Side-chain requirements of a nanobody against a DUF1659 protein

The site on this DUF1659 domain-containing protein from Bacillota posed a mixed chemical problem. A helix presented aliphatic side chains among serines and acidic residues, beside a partly polar loop, so a binder had to cover nonpolar surface while accommodating charges and hydrogen-bonding groups. All structures and binding effects were computed rather than measured.

Target sequence: MPVTTDFLSNKLQVRSNYGVVDGKEVIKSKTYSHLKETATDDDIYAVAESLASLQVPTMEEVIKIESTLLIPGV

Starting nanobody: QVQLVESGGGLVQAGGSLRLSCAASGFTSGIKMVAWFRRAPGKEREFVAAILLRIDMTIYTDSVKGRFTISRDHAKNTVSLQMNSLRPEDTAVYYCATPDKLTKPAYWGQGTRVTVSA

Numbering is sequential along each chain and follows no antibody scheme. Initially, the nanobody's CDR1 lay against the target helix around Val47, CDR2 reached target Asp43 and the loop around Lys36, and CDR3 and framework residues surrounded target Leu54. Each candidate carried mutations in the incumbent, the best nanobody so far, and was compared with it. Only improvements were carried forward.

Candidate 1, Asp56→Glu, lengthened a CDR2 residue that grazed target Lys36. Predicted binding was reduced. The complex could not be modelled reliably, and so marginal a contact did not explain the loss.

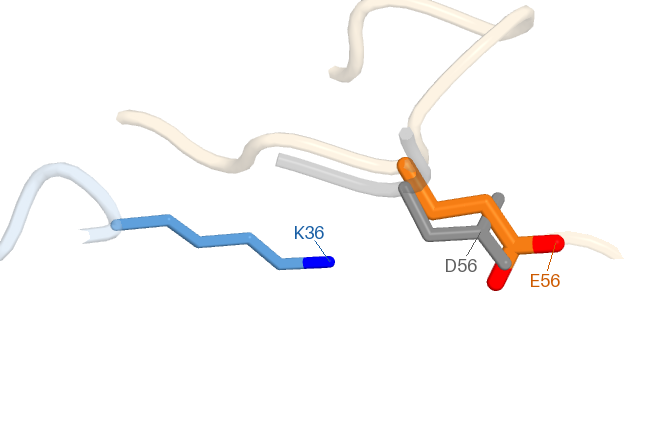
Asp56→Glu near target Lys36, with the old side chain gray, the new one orange and the target blue. Only one of the repeated predictions is pictured each time, with dashes for its possible hydrogen bonds; the text goes by what most predictions agree on, which may be fewer bonds.

Candidate 2 combined Met33→Leu/Lys101→Leu. In CDR1, Met33 had rested against target Val47, Ser50 and Leu51, while Lys101 in CDR3 had no steady partner. Predicted affinity rose, and this became the incumbent. Leu33 retained target Val47 and Ser50, Leu101 met target Glu49, and binder Ile59 gained target Leu35. The leucines may have fitted the helix more snugly, though their contributions were not separated.

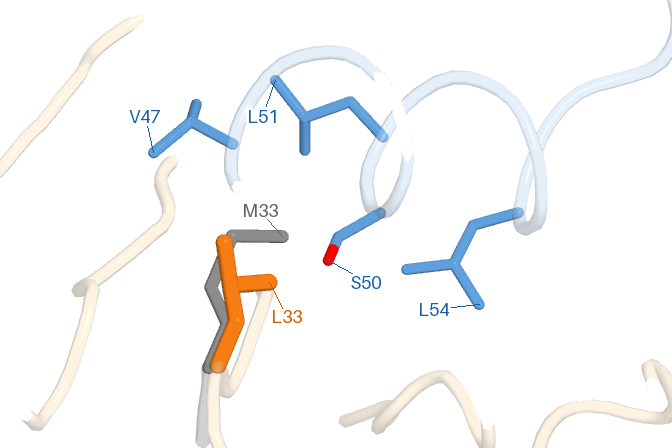
Met33→Leu beside target Val47, Ser50, Leu51 and Leu54.

Candidate 3 carried Ile55→Leu/Ile59→Val in CDR2. Ile55 had formed a backbone hydrogen bond to target Lys36 and touched Ala39 and Asp43; Ile59 had contacted target Tyr32, Leu35 and Val47. Predicted binding was much weaker, with no dependable pose. Altered branching or lost bulk may have loosened the packing.

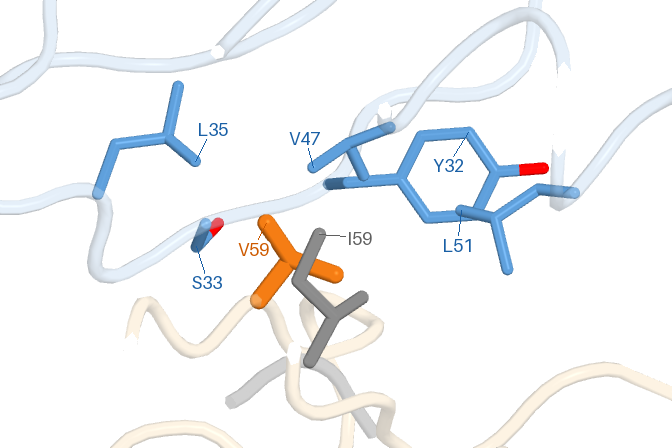
Ile59→Val near target Tyr32, Leu35 and Val47.

In candidate 4, Leu52→Val/Arg54→Leu replaced a CDR2 leucine lying against target Asp43 and Val47 and an arginine salt-bridged to that aspartate. Predicted affinity fell sharply. No reliable complex emerged, plausibly because the pair removed both a complementary charge and nonpolar reach.

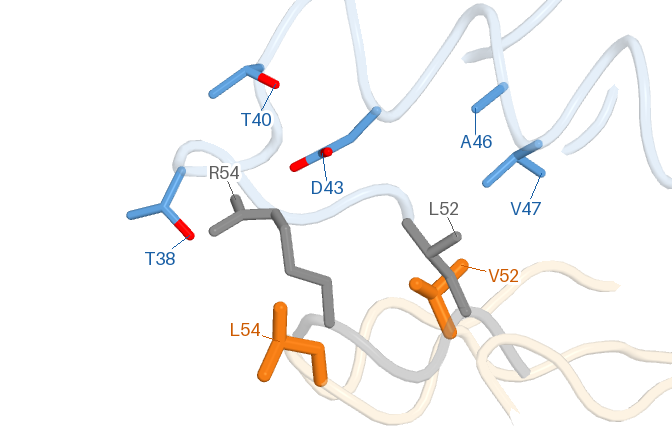
Leu52→Val/Arg54→Leu around target Asp43, Ala46 and Val47.

Candidate 5 introduced Asp56→Arg/Pro99→Glu. Asp56 had brushed target Lys36, and Pro99 in CDR3 had sat against target Ser50 and Leu54. The pair was predicted to diminish binding greatly and left the pose uncertain. A carboxylate beside the target leucine could have been costly, but the arginine may also have contributed.

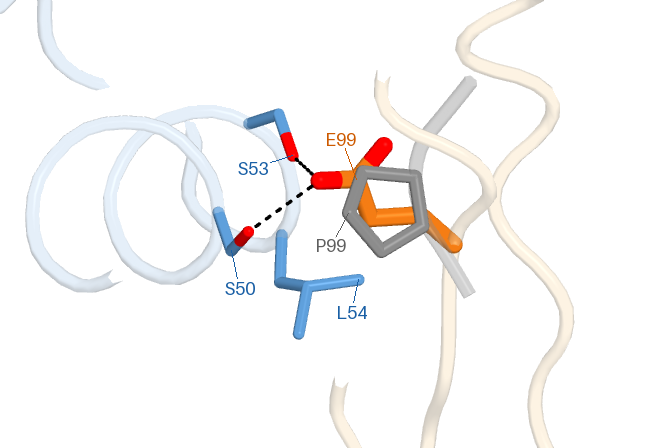
Pro99→Glu beside target Ser50, Ser53 and Leu54.

Candidate 6, Ala106→Thr, enlarged a CDR3 residue touching target Leu54. Predicted binding improved, and the mutation was kept. Threonine preserved that contact, while binder Lys32 gained target Ala46, binder Pro99 gained target Ser53, and binder Lys104 formed a salt bridge with target Glu49. Binder Ile59 lost target Leu35. The added bulk may have settled CDR3 more favorably along the helix.

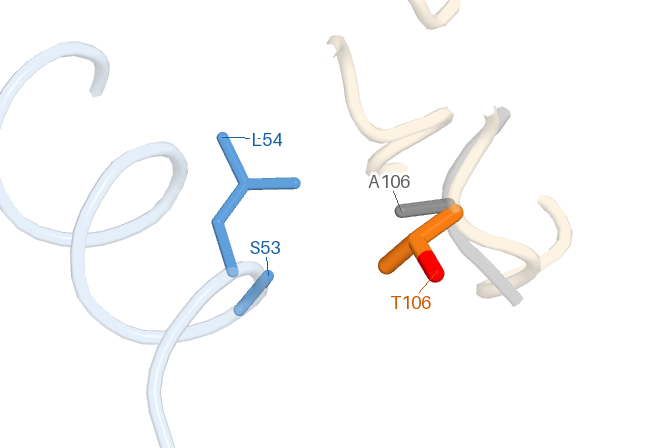
Ala106→Thr next to target Ser53 and Leu54.

Candidate 7 paired Leu52→Val/Thr98→Val. Leu52 had contacted target Asp43 and Val47, whereas Thr98 in CDR3 scarcely reached target Leu54. Predicted binding was greatly reduced, without a credible pose. Valine at position 52 had now featured in two large losses, suggesting that leucine's length mattered, although neither isolated it.

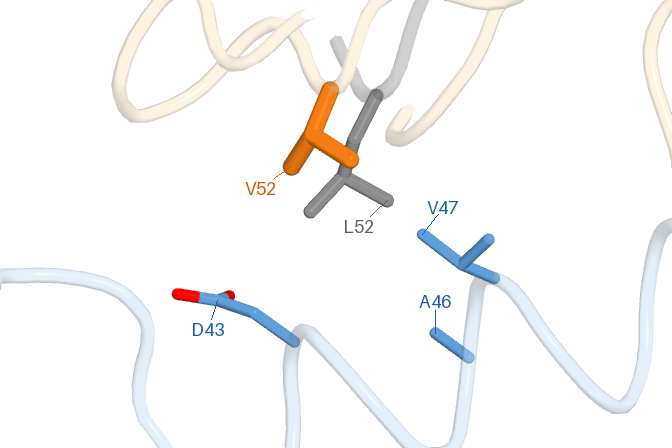
Leu52→Val near target Asp43, Ala46 and Val47.

Candidate 8, Leu33→Val/Ile55→Val, shortened the residues contacting target Val47 and Ser50, and target Lys36 and Ala39, respectively. Predicted affinity fell. Val33 kept both helix contacts and binder Leu101 gained target Ala46, but Val55 retained only the backbone hydrogen bond. Lost packing against target Ala39 was one possible cause.

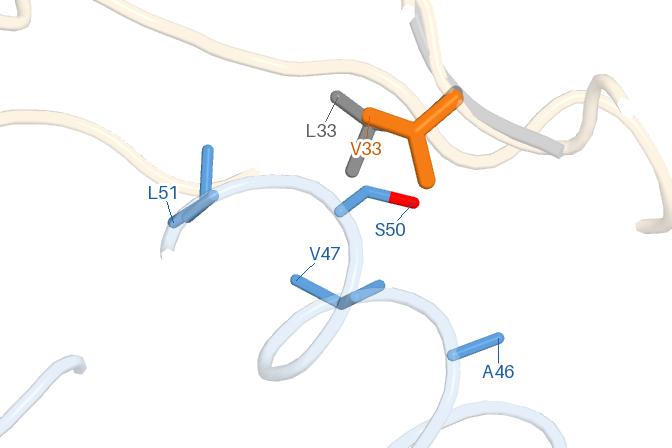
Leu33→Val beside target Ala46, Val47, Ser50 and Leu51.

Candidate 9 carried Thr58→Pro/Thr98→Ser, at CDR2 and CDR3 positions that only skimmed target His34 and Leu54, respectively. Predicted binding was stronger, and both mutations entered the incumbent. Pro58 had no steady target contact and Ser98 remained peripheral. The contacts did not explain the gain, which might have reflected loop conformation.

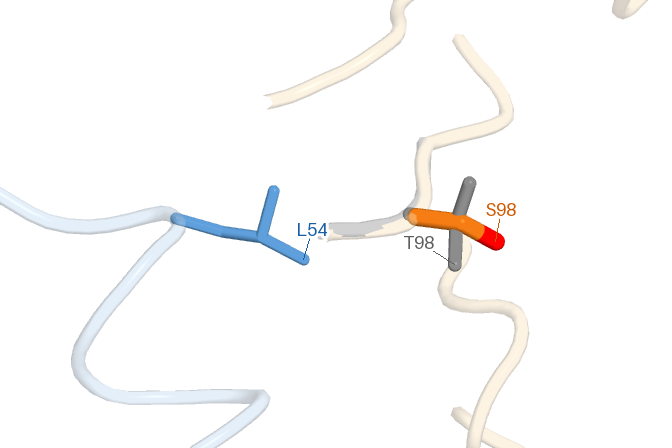
Thr98→Ser near target Leu54.

Candidate 10, Leu33→Met/Leu101→Lys, restored two starting residues. In the incumbent, Leu33 touched target Val47, Ser50 and Leu51, and Leu101 touched target Glu49. Predicted affinity dropped steeply. Those contacts persisted and Lys101 even added a salt bridge to target Glu49, but binder Lys32 and Pro99 lost target Ala46 and Ser53, respectively. The ion pair apparently could not replace the fit provided by the leucine pair.

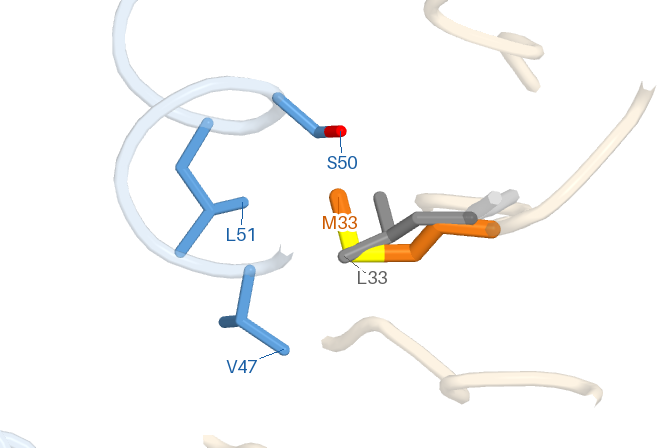
Leu33→Met beside target Val47, Ser50 and Leu51.

Candidate 11, Ile55→His, changed only the residue that hydrogen-bonded to target Lys36 and rested on Ala39. Predicted binding was far weaker. Histidine lost both interactions and merely grazed target Asp43; binder Lys32 lost target Ala46, while binder Lys65 gained target His34. The flat, polar ring probably fitted this loop poorly.

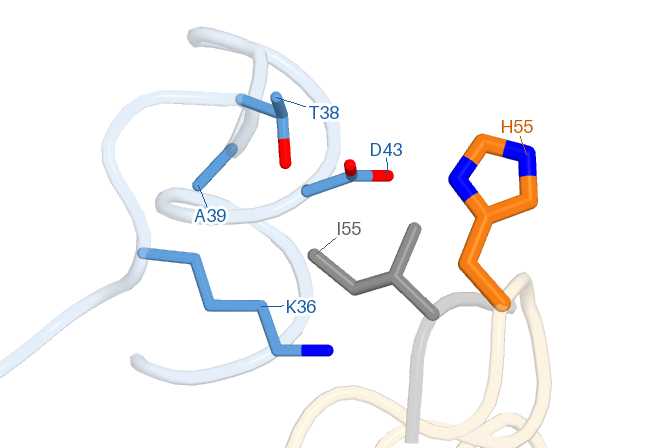
Ile55→His among target Lys36, Thr38, Ala39 and Asp43.

Candidate 12 combined Ile55→Asn/Pro99→Val. Ile55 had engaged target Lys36 and Ala39, and Pro99 target Ser50, Ser53 and Leu54. The pair was expected to reduce affinity greatly. Val99 kept proline's partners, but Asn55 traded its loop contacts for a hydrogen bond to target Asp43, and binder Leu52 lost target Val47. This suggested a disturbed CDR2 without excluding a cost from valine.

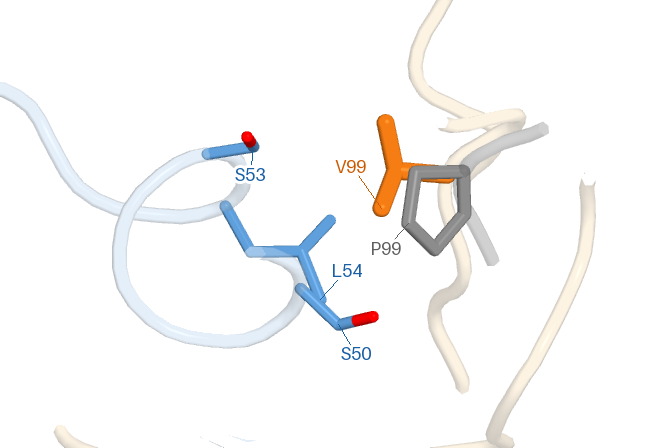
Pro99→Val against target Ser50, Ser53 and Leu54.

Candidate 13 introduced Ala50→Ile/Ile59→Tyr in CDR2. Ala50 had hardly reached target Leu51, while Ile59 lay against target Tyr32 and Val47. Predicted binding was severely reduced, and the nanobody could not be placed confidently. Two larger side chains may have overcrowded this nonpolar patch.

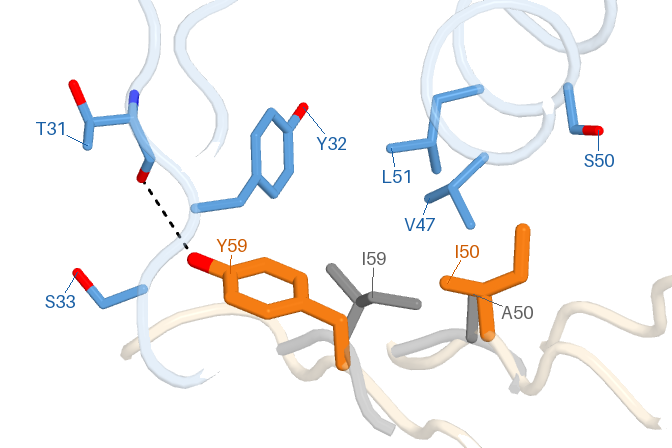
Ala50→Ile/Ile59→Tyr near target Tyr32, Val47 and Leu51.

In candidate 14, Met57→Ile/Thr106→Tyr replaced a CDR2 methionine spanning target Leu35, Lys36 and Ala39 and the threonine on target Leu54. Predicted affinity fell markedly, with no trustworthy pose. Isoleucine may have lacked methionine's flexible reach, or tyrosine may have been too large.

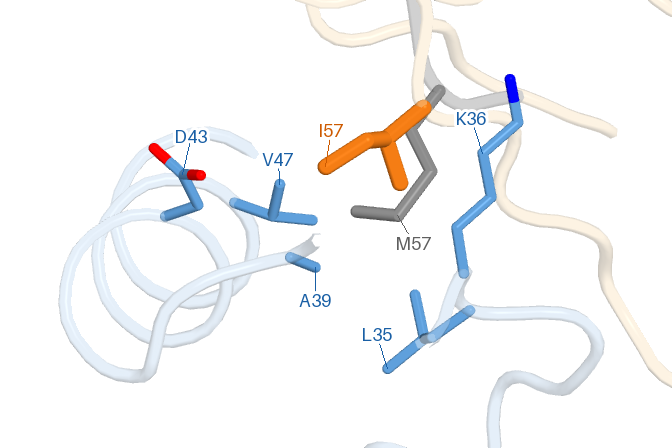
Met57→Ile beside target Leu35, Lys36 and Ala39.

Candidate 15, Ile55→Trp, placed an indole at the position contacting target Lys36 and Ala39. It was predicted to diminish binding substantially. No convincing complex was obtained, probably because the ring exceeded the space beside the loop.

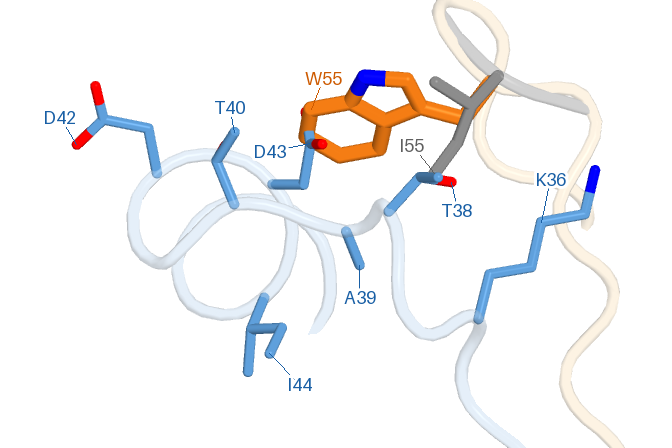
Ile55→Trp, laid onto the earlier design's pose, near target Lys36, Ala39 and Asp43.

Candidate 16 carried Ile55→Asn alone, again replacing the partner of target Lys36 and Ala39. Predicted binding was much weaker. Asparagine hydrogen-bonded to target Asp43 instead, while binder Met57 lost target Leu35 and Lys36. Despite its similar size, the polar side chain seemed to draw CDR2 away from the loop.

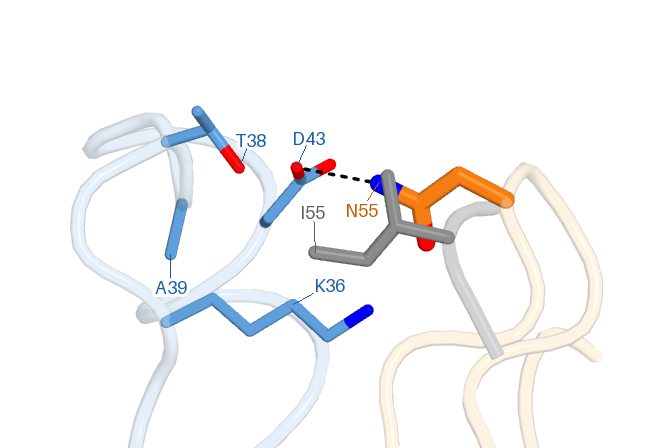
Ile55→Asn among target Lys36, Thr38, Ala39 and Asp43.

Candidate 17, Pro99→Ala, replaced the ring lying against target Ser50, Ser53 and Leu54. Predicted binding was reduced. Alanine reached only the leucine, suggesting that proline supplied useful coverage of the helix and perhaps backbone rigidity.

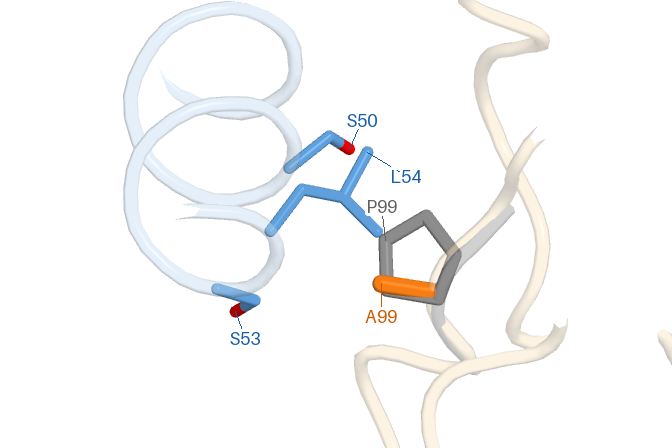
Pro99→Ala beside target Ser50, Ser53 and Leu54.

Candidate 18 paired Ile59→Met/Pro99→Lys. Ile59 had touched target Tyr32 and Val47, and Pro99 target Ser50, Ser53 and Leu54. Predicted affinity declined sharply. Met59 kept its partners, but Lys99 lost target Leu54, and binder Lys32 and Leu101 lost target Ala46 and Glu49, respectively. The long, charged lysine may have unsettled CDR3, though its effect was not isolated.

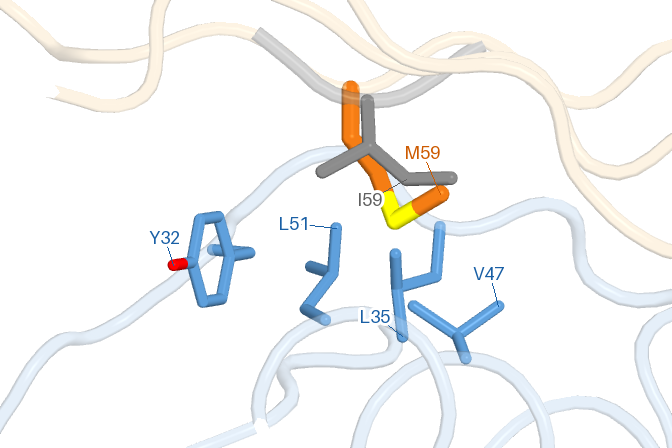
Ile59→Met near target Tyr32, Leu35, Val47 and Leu51.

Candidate 19, Leu52→Lys/Leu101→Tyr, replaced one leucine contacting target Asp43 and Val47 and another contacting target Glu49. Predicted binding was greatly reduced, and the pose was unresolved. Charge beside the target valine or aromatic bulk in CDR3 could have been responsible.

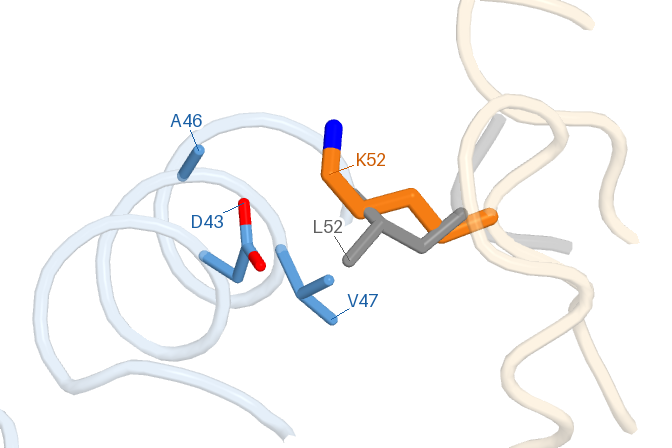
Leu52→Lys near target Asp43, Ala46 and Val47.

The best design overall was candidate 9, carrying Met33→Leu/Thr58→Pro/Thr98→Ser/Lys101→Leu/Ala106→Thr. Its interface was confidently modelled, and its predicted binding was far stronger than that of the starting nanobody.

Final sequence: QVQLVESGGGLVQAGGSLRLSCAASGFTSGIKLVAWFRRAPGKEREFVAAILLRIDMPIYTDSVKGRFTISRDHAKNTVSLQMNSLRPEDTAVYYCASPDLLTKPTYWGQGTRVTVSA

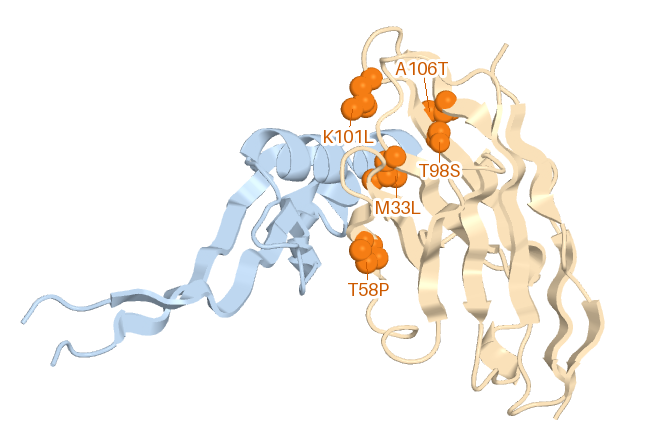
The final complex, with the target pale blue, the binder pale orange and side chains differing from the start as orange spheres.

The predictions favored closely fitted, mostly nonpolar side chains along the target helix. Binder Leu33, Leu52 and Ile59 covered target Val47, and binder Phe47 met target Tyr32 and Leu51. Binder Phe37, Ala97, Pro99, Thr106 and Trp108 surrounded target Leu54, with proline preferred to alanine at 99 and threonine to alanine at 106. Leucines at 33 and 101 were favored as a pair, as were Pro58 and Ser98. At the target loop, the clearest preference was for binder Ile55, which combined aliphatic packing with a backbone hydrogen bond. Nearby, flexible binder Met57 lay along the loop and binder Arg54 paired with target Asp43.

The predictions argued against polar or aromatic residues at binder position 55. Less directly, paired mutations argued against shortening 52 or 59, introducing charge at 52 or 99, removing Arg54, and placing large rings at 59, 101 or 106. A new hydrogen bond or salt bridge did not improve predicted binding when packing was lost with it.